The target is prefoldin subunit 2 from Fungi incertae sedis.

Target sequence: MSQNDIVKEFNAYKQELQGLASKAGELEMEIEEHKLVIDTIKPMEPERTCFRLINGVLVERTVKEVLPALEANLEGISKIISVIMEQYKKKETEFIEFQKKNKIRDGQINQS

Starting nanobody, numbered sequentially along its chain: EVQLVESGGGLVQAGGSLRLSCVASGIGYSIDFMAWYRQPPGNERDWVATIDGDLKAYADSVKGRFTVSRDNAKNTLYLQMNSLEPEDTATYYCWDLRAGIWGQGTLVTVSS

The structures and binding effects that follow may be plausible, but all are computed rather than measured.

## Variant 1

We begin with Thr50Glu+Asp52Asn+Leu97Gln in the binder, and predicted affinity declines. In the starting design, Thr50 rests on target Gly76 and Ile80, Asp52 forms a salt bridge with target Lys23, and Leu97 leans on target Asn73. The variant cannot be placed reliably, so we cannot blame any one swap. The starting design remains our parent sequence, the best so far.

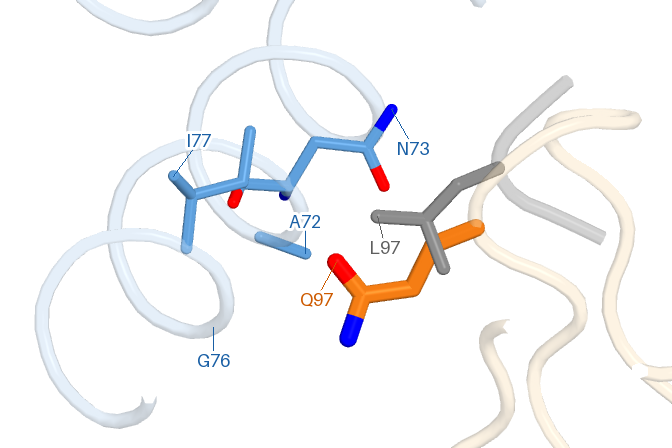
Leu97Gln, with the old side chain gray, the new one orange, and target Ala72, Asn73, Gly76 and Ile77 blue. Each close-up shows one of several predicted models, with close polar atoms joined by dashes; a bond that most other predictions lack is treated as absent in the text.

## Variant 2

Within the binder, Leu55Arg decreases modelled affinity. The leucine lies against target Lys23, Ile80 and Ile84. We have no trustworthy structure for arginine, but a positive charge probably sits badly between a lysine and two greasy side chains.

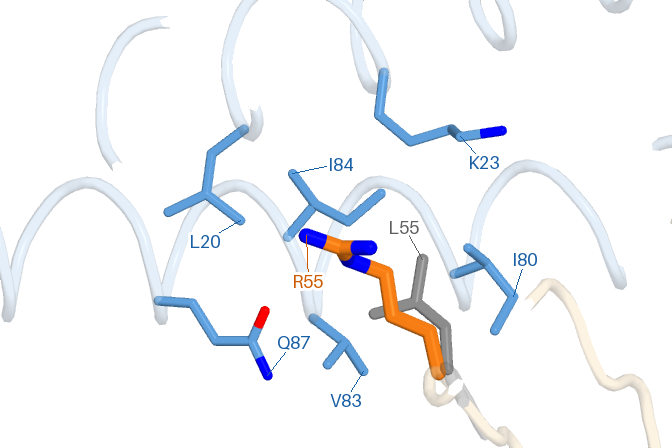
Leu55Arg beside target Lys23, Ile80 and Ile84.

## Variant 3

As far as predicted binding goes, Leu55Trp+Ala57Gly+Leu97Phe is roughly neutral. Trp55 keeps leucine's partners, Gly57 lets go of target Lys79, and Phe97 reaches beyond target Asn73 to Gly76, Ile77 and Ile80. The binder also shifts: its Tyr37 loses a hydrogen bond to target Ala72, and its Trp47 trades target Glu75 and Lys79 for Val83. Gains and losses may cancel, and the parent sequence stays.

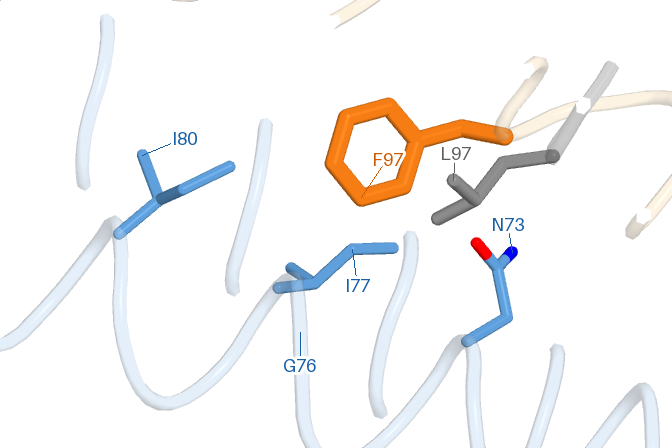
Leu97Phe with target Asn73, Gly76, Ile77 and Ile80.

## Variant 4

In silico, the Asp52Leu variant's affinity improves over the parent sequence. It gives up the salt bridge to target Lys23, keeps Ile80 and gains Leu27. An exposed salt bridge competes with water, so covering this hydrophobic patch is plausibly worth more. We carry Leu52 forward.

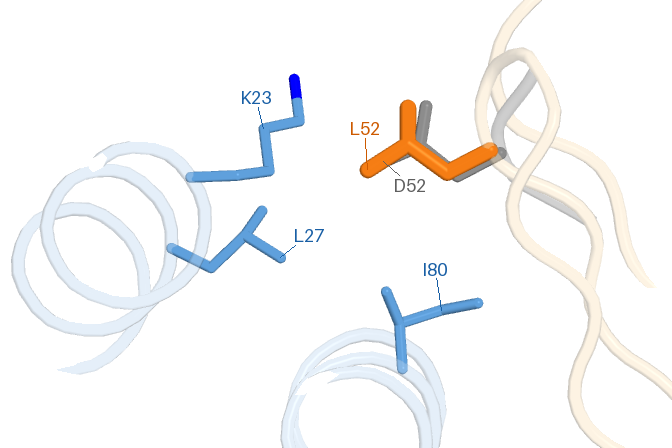
Asp52Leu with target Lys23, Leu27 and Ile80.

## Variant 5

Phe33Leu+Lys56Phe sharply decreases the binder's predicted affinity, leaving its placement uncertain. In the parent sequence, Phe33 sits against target Ile77, while Lys56 only grazes target Ile80 and Val83. Losing the ring at 33 is one suspect, and the new ring at 56 is another.

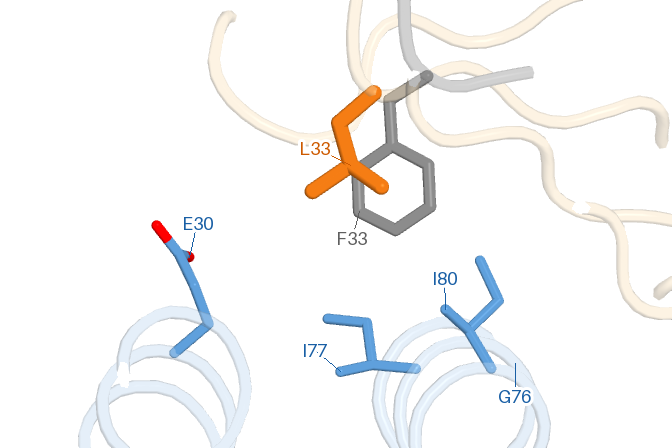
Phe33Leu near target Gly76, Ile77 and Ile80.

## Variant 6

For modelled binding, Ala57Gln is strongly detrimental. Alanine's methyl group tucks against target Lys79. No dependable complex emerges with glutamine, but the likely lesson is that a long side chain has no room this close to the helix.

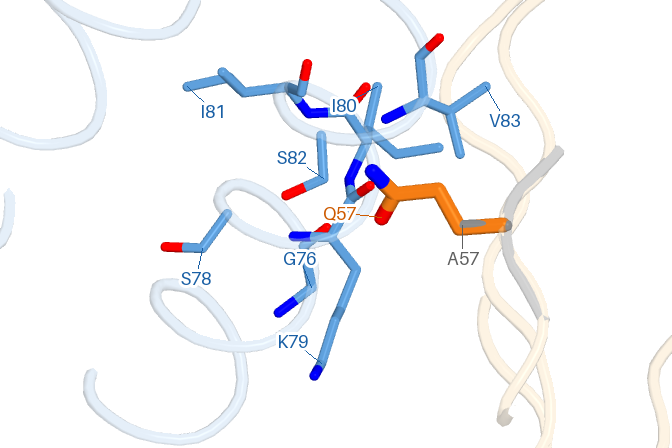
Ala57Gln laid onto the earlier design's pose, beside target Lys79, Ile80 and Val83.

## Variant 7

With Phe33Ala+Lys56Leu, computed affinity falls far below that of the parent sequence. The new contacts are unclear, though alanine could hardly cover target Ile77 as phenylalanine does. Again the binder's peripheral Lys56 changes too, so we cannot separate the effects.

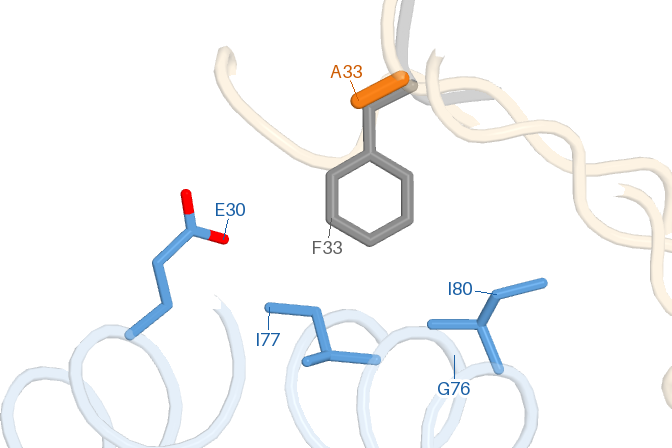
Phe33Ala near target Glu30, Ile77 and Ile80.

## Variant 8

Tyr29Asp+Ala57Thr+Leu97Val lowers the binder's expected affinity and yields no reliable structure. The original residues brush target Asn55, touch Lys79 and hold Asn73, respectively. Threonine and valine both branch next to the backbone, which may be awkward so near the target helix.

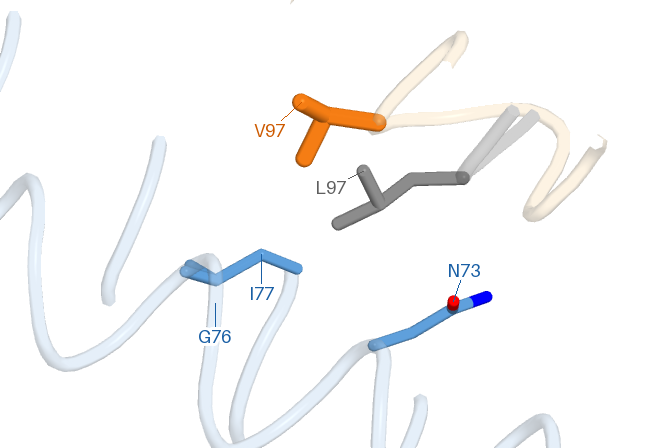
Leu97Val with target Asn73, Gly76 and Ile77.

## Variant 9

As far as binding goes, Trp95Phe+Gly100Ser is predicted to be about neutral. Phe95 still covers target Ala69 and Ala72 but cannot make tryptophan's hydrogen bond to Asn73. Ser100 hydrogen-bonds to target Arg52 and Asn73, where glycine only skimmed Arg52, and perhaps this compensates. Neither swap is kept.

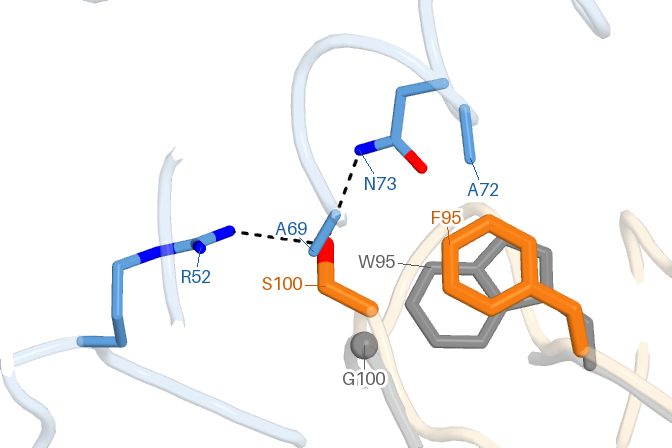
Trp95Phe+Gly100Ser with target Arg52, Ala69, Ala72 and Asn73.

## Variant 10

In silico, Tyr29Arg+Leu55Asn+Leu97Gln binds more weakly than the parent sequence, and its geometry is unresolved. Polar Asn55 is probably a poor substitute for leucine against target Ile80 and Ile84, although the swaps beside target Asn55 and Asn73 may contribute.

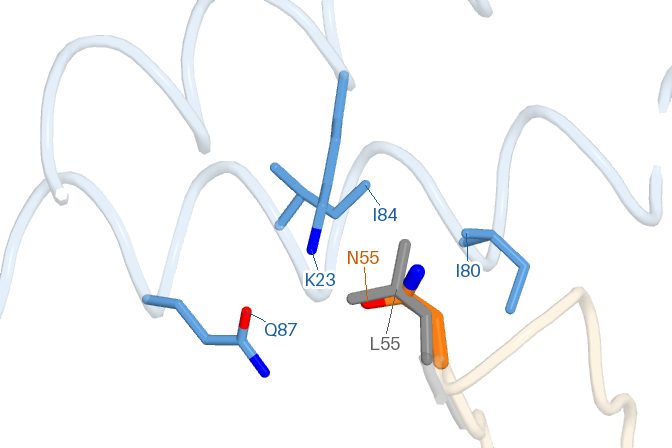
Leu55Asn with target Lys23, Ile80, Ile84 and Gln87.

## Variant 11

On its own, Leu97Phe decreases predicted affinity. The ring touches target Asn73 and adds Ile77, but the backbone hydrogen bond from position 97 to Asn73 disappears, and binder Thr50 comes off target Gly76. In this parent sequence, fitting the ring seems to cost more than it earns.

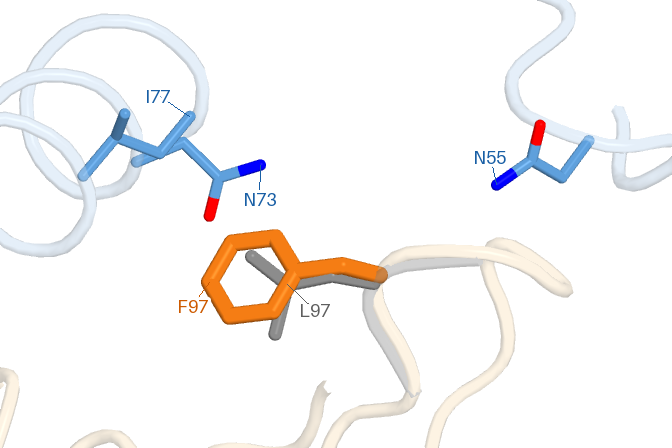
Leu97Phe, with the old binder laid onto the new pose, near target Asn55, Asn73 and Ile77.

## Variant 12

For computed binding, Tyr29Ser+Thr50Trp+Arg98Ala is severely detrimental. Binder Tyr29 and Arg98 hardly reach the target, whereas Thr50 fits against target Gly76 and Ile80. Tryptophan may simply be too big there, though with three swaps and no credible complex, that remains an inference.

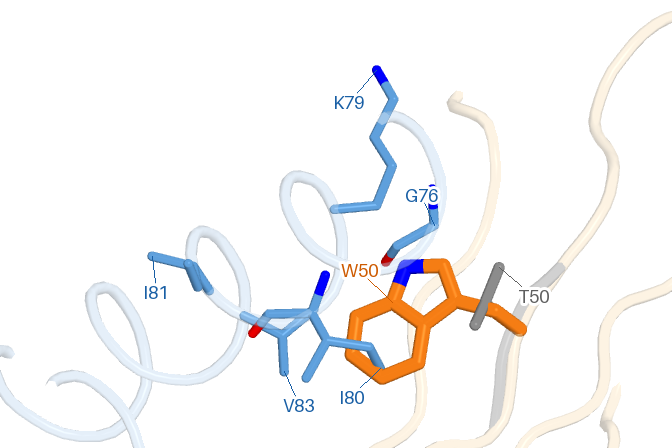
Thr50Trp laid onto the earlier design's pose, beside target Gly76, Lys79 and Ile80.

## Variant 13

With Tyr29Val+Leu52Ile+Ala99Ser, modelled affinity declines, and the binder has no settled position. Tyr29 and Ala99 make only glancing contact in the parent sequence, while Leu52 covers target Leu27 and Ile80. Isoleucine's different branching may fit that patch less well, but it is not tested alone.

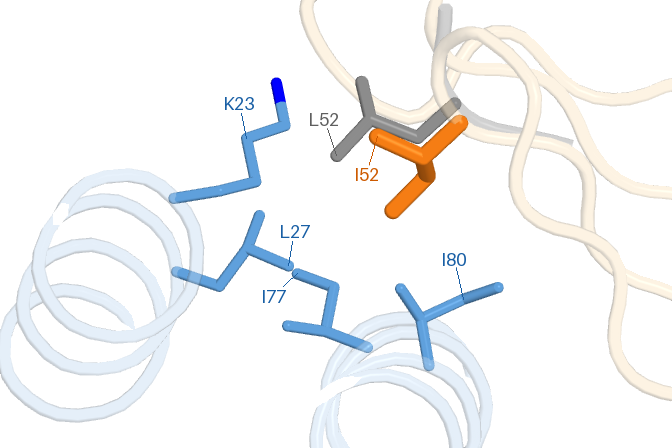
Leu52Ile with target Lys23, Leu27, Ile77 and Ile80.

## Variant 14

Tyr29Arg+Leu97Phe+Ala99Val reduces the binder's predicted affinity. Arg29 finds no lasting partner, and Val99 only skims the target strand around Ile54. As with Leu97Phe alone, the backbone hydrogen bond to target Asn73 goes, along with binder Thr50's contact with target Gly76. A new hydrogen bond from binder Gly26 to target Asn55 apparently cannot make up the difference.

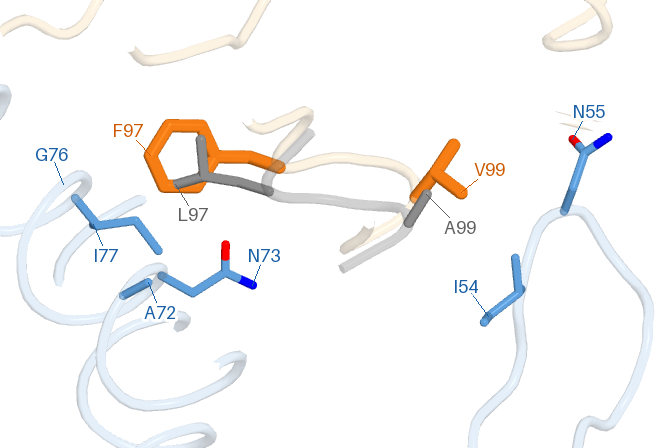
Leu97Phe+Ala99Val near target Ile54, Asn55, Asn73 and Gly76.

## Variant 15

As far as modelled binding goes, Leu52Tyr is essentially neutral. Tyrosine covers target Leu27 and Ile80 just as leucine does, suggesting that the patch accepts a ring without rewarding it. We keep leucine.

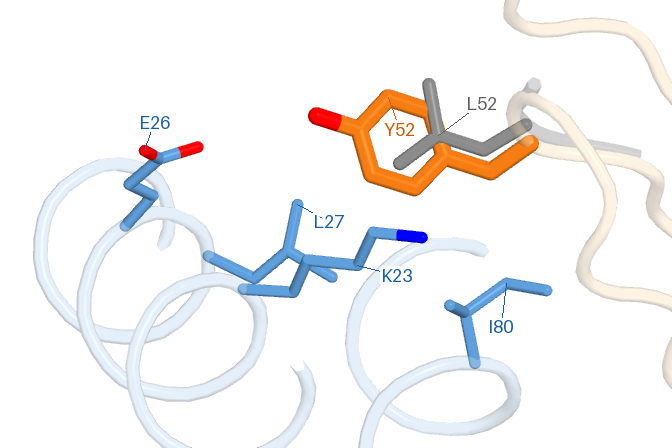
Leu52Tyr with target Lys23, Glu26, Leu27 and Ile80.

## Variant 16

In silico, the Phe33Leu+Leu97Ile variant's affinity drops below that of the parent sequence. It shrinks the side chain facing target Ile77 and adds branching beside the backbone that bonds to target Asn73. Either could hurt, and the structure is too uncertain to tell us which.

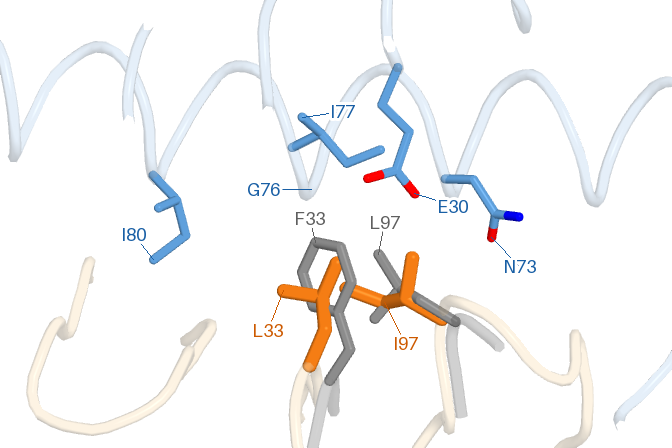
Phe33Leu+Leu97Ile with target Asn73, Gly76, Ile77 and Ile80.

## Variant 17

Within the binder, Leu55Phe+Leu97His+Arg98Lys greatly increases predicted affinity. Phe55 retains target Ile80 and Ile84 and extends to Leu20, Lys23 and Gln87, spanning both helices. His97 keeps the backbone hydrogen bond to target Asn73, adds one through its side chain, and touches Ala72, while binder Trp95 loses its own bond to Asn73. Lys98 stays at the margin, near target Arg52.

Broader hydrophobic cover and a polar partner for the asparagine are both plausible causes, but no variant isolates them. All three swaps enter the parent sequence.

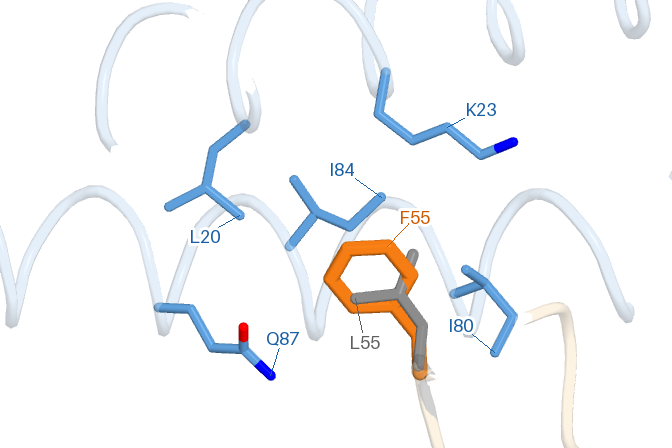
Leu55Phe among target Leu20, Lys23, Ile80, Ile84 and Gln87.

## Variant 18

For expected binding, Gly100Tyr is detrimental. Glycine scarcely meets target Arg61, whereas Tyr100 makes a backbone hydrogen bond to it and lies against target Arg52, Ala69 and Leu70. These added contacts do not explain the decline.

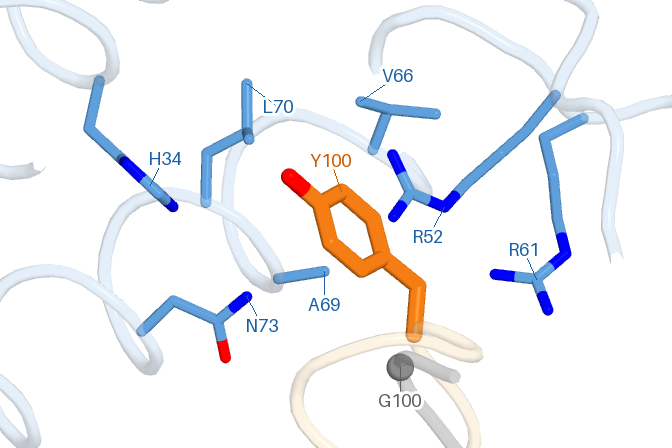
Gly100Tyr with target Arg52, Arg61, Ala69 and Leu70.

## Variant 19

With His97Met+Gly100Glu, computed affinity improves over the parent sequence. Met97 gives up histidine's side-chain hydrogen bond but preserves the backbone bond to target Asn73 and reaches Gly76. Where glycine offered almost nothing, Glu100 forms a salt bridge with target Arg52 and touches Ala69. Binder Tyr37 also gains hydrogen bonds to target Ala72 and Glu75, and binder Trp47 settles against Glu75.

Charge pairing may explain why glutamate suits a site where tyrosine does not, although flexible methionine could share the credit. We keep both swaps.

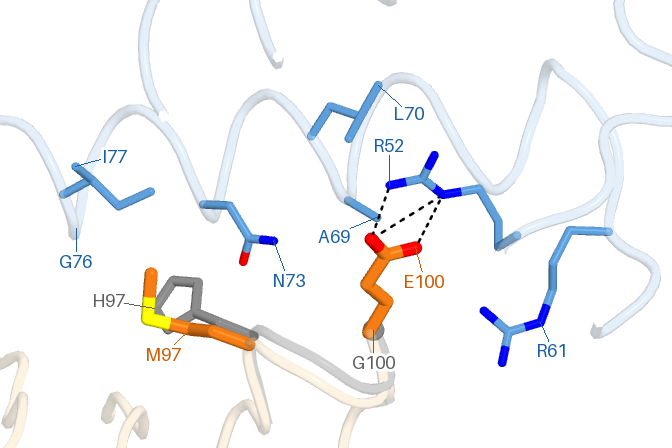
His97Met+Gly100Glu with target Arg52, Ala69, Asn73 and Gly76.

## What this target wants

The best design overall is Asp52Leu+Leu55Phe+Leu97Met+Arg98Lys+Gly100Glu. It is predicted to bind far better than the starting nanobody, with a confidently modelled interface.

Final sequence: EVQLVESGGGLVQAGGSLRLSCVASGIGYSIDFMAWYRQPPGNERDWVATILGDFKAYADSVKGRFTVSRDNAKNTLYLQMNSLEPEDTATYYCWDMKAEIWGQGTLVTVSS

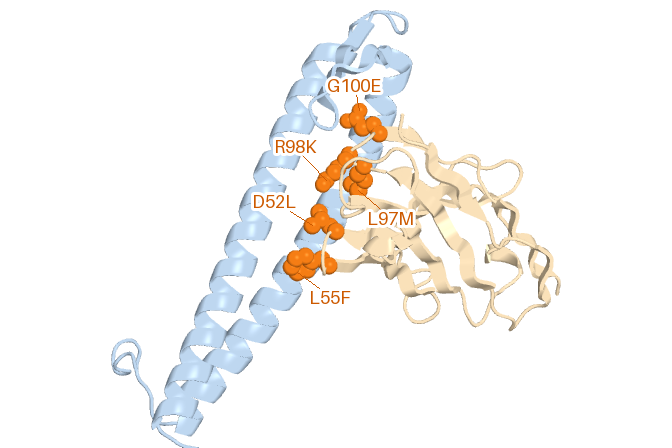
The final complex, with the target pale blue, the binder pale orange, and side chains that differ from the start as orange spheres.

The predictions favor hydrophobic cover across the target's helices: leucine or tyrosine at binder position 52 for target Leu27 and Ile80, and phenylalanine at 55 for target Leu20, Ile80 and Ile84. They also favor retaining binder Phe33 against target Ile77, though it is only ever replaced alongside other swaps, and an aromatic at 95 over target Ala69 and Ala72. The binder's framework residues Tyr37 and Trp47 support that same helix.

Polar contacts appear to pay at particular sites. The favored residues at binder position 97, methionine and histidine, preserve the backbone hydrogen bond to target Asn73, and glutamate at 100, introduced together with Met97, pairs with target Arg52.

Finally, the predictions favor keeping binder positions 50 and 57 small, as threonine and alanine. They argue against arginine at 55, glutamine at 57, tyrosine at 100, and a ring at 97 that comes at the expense of the backbone hydrogen bond.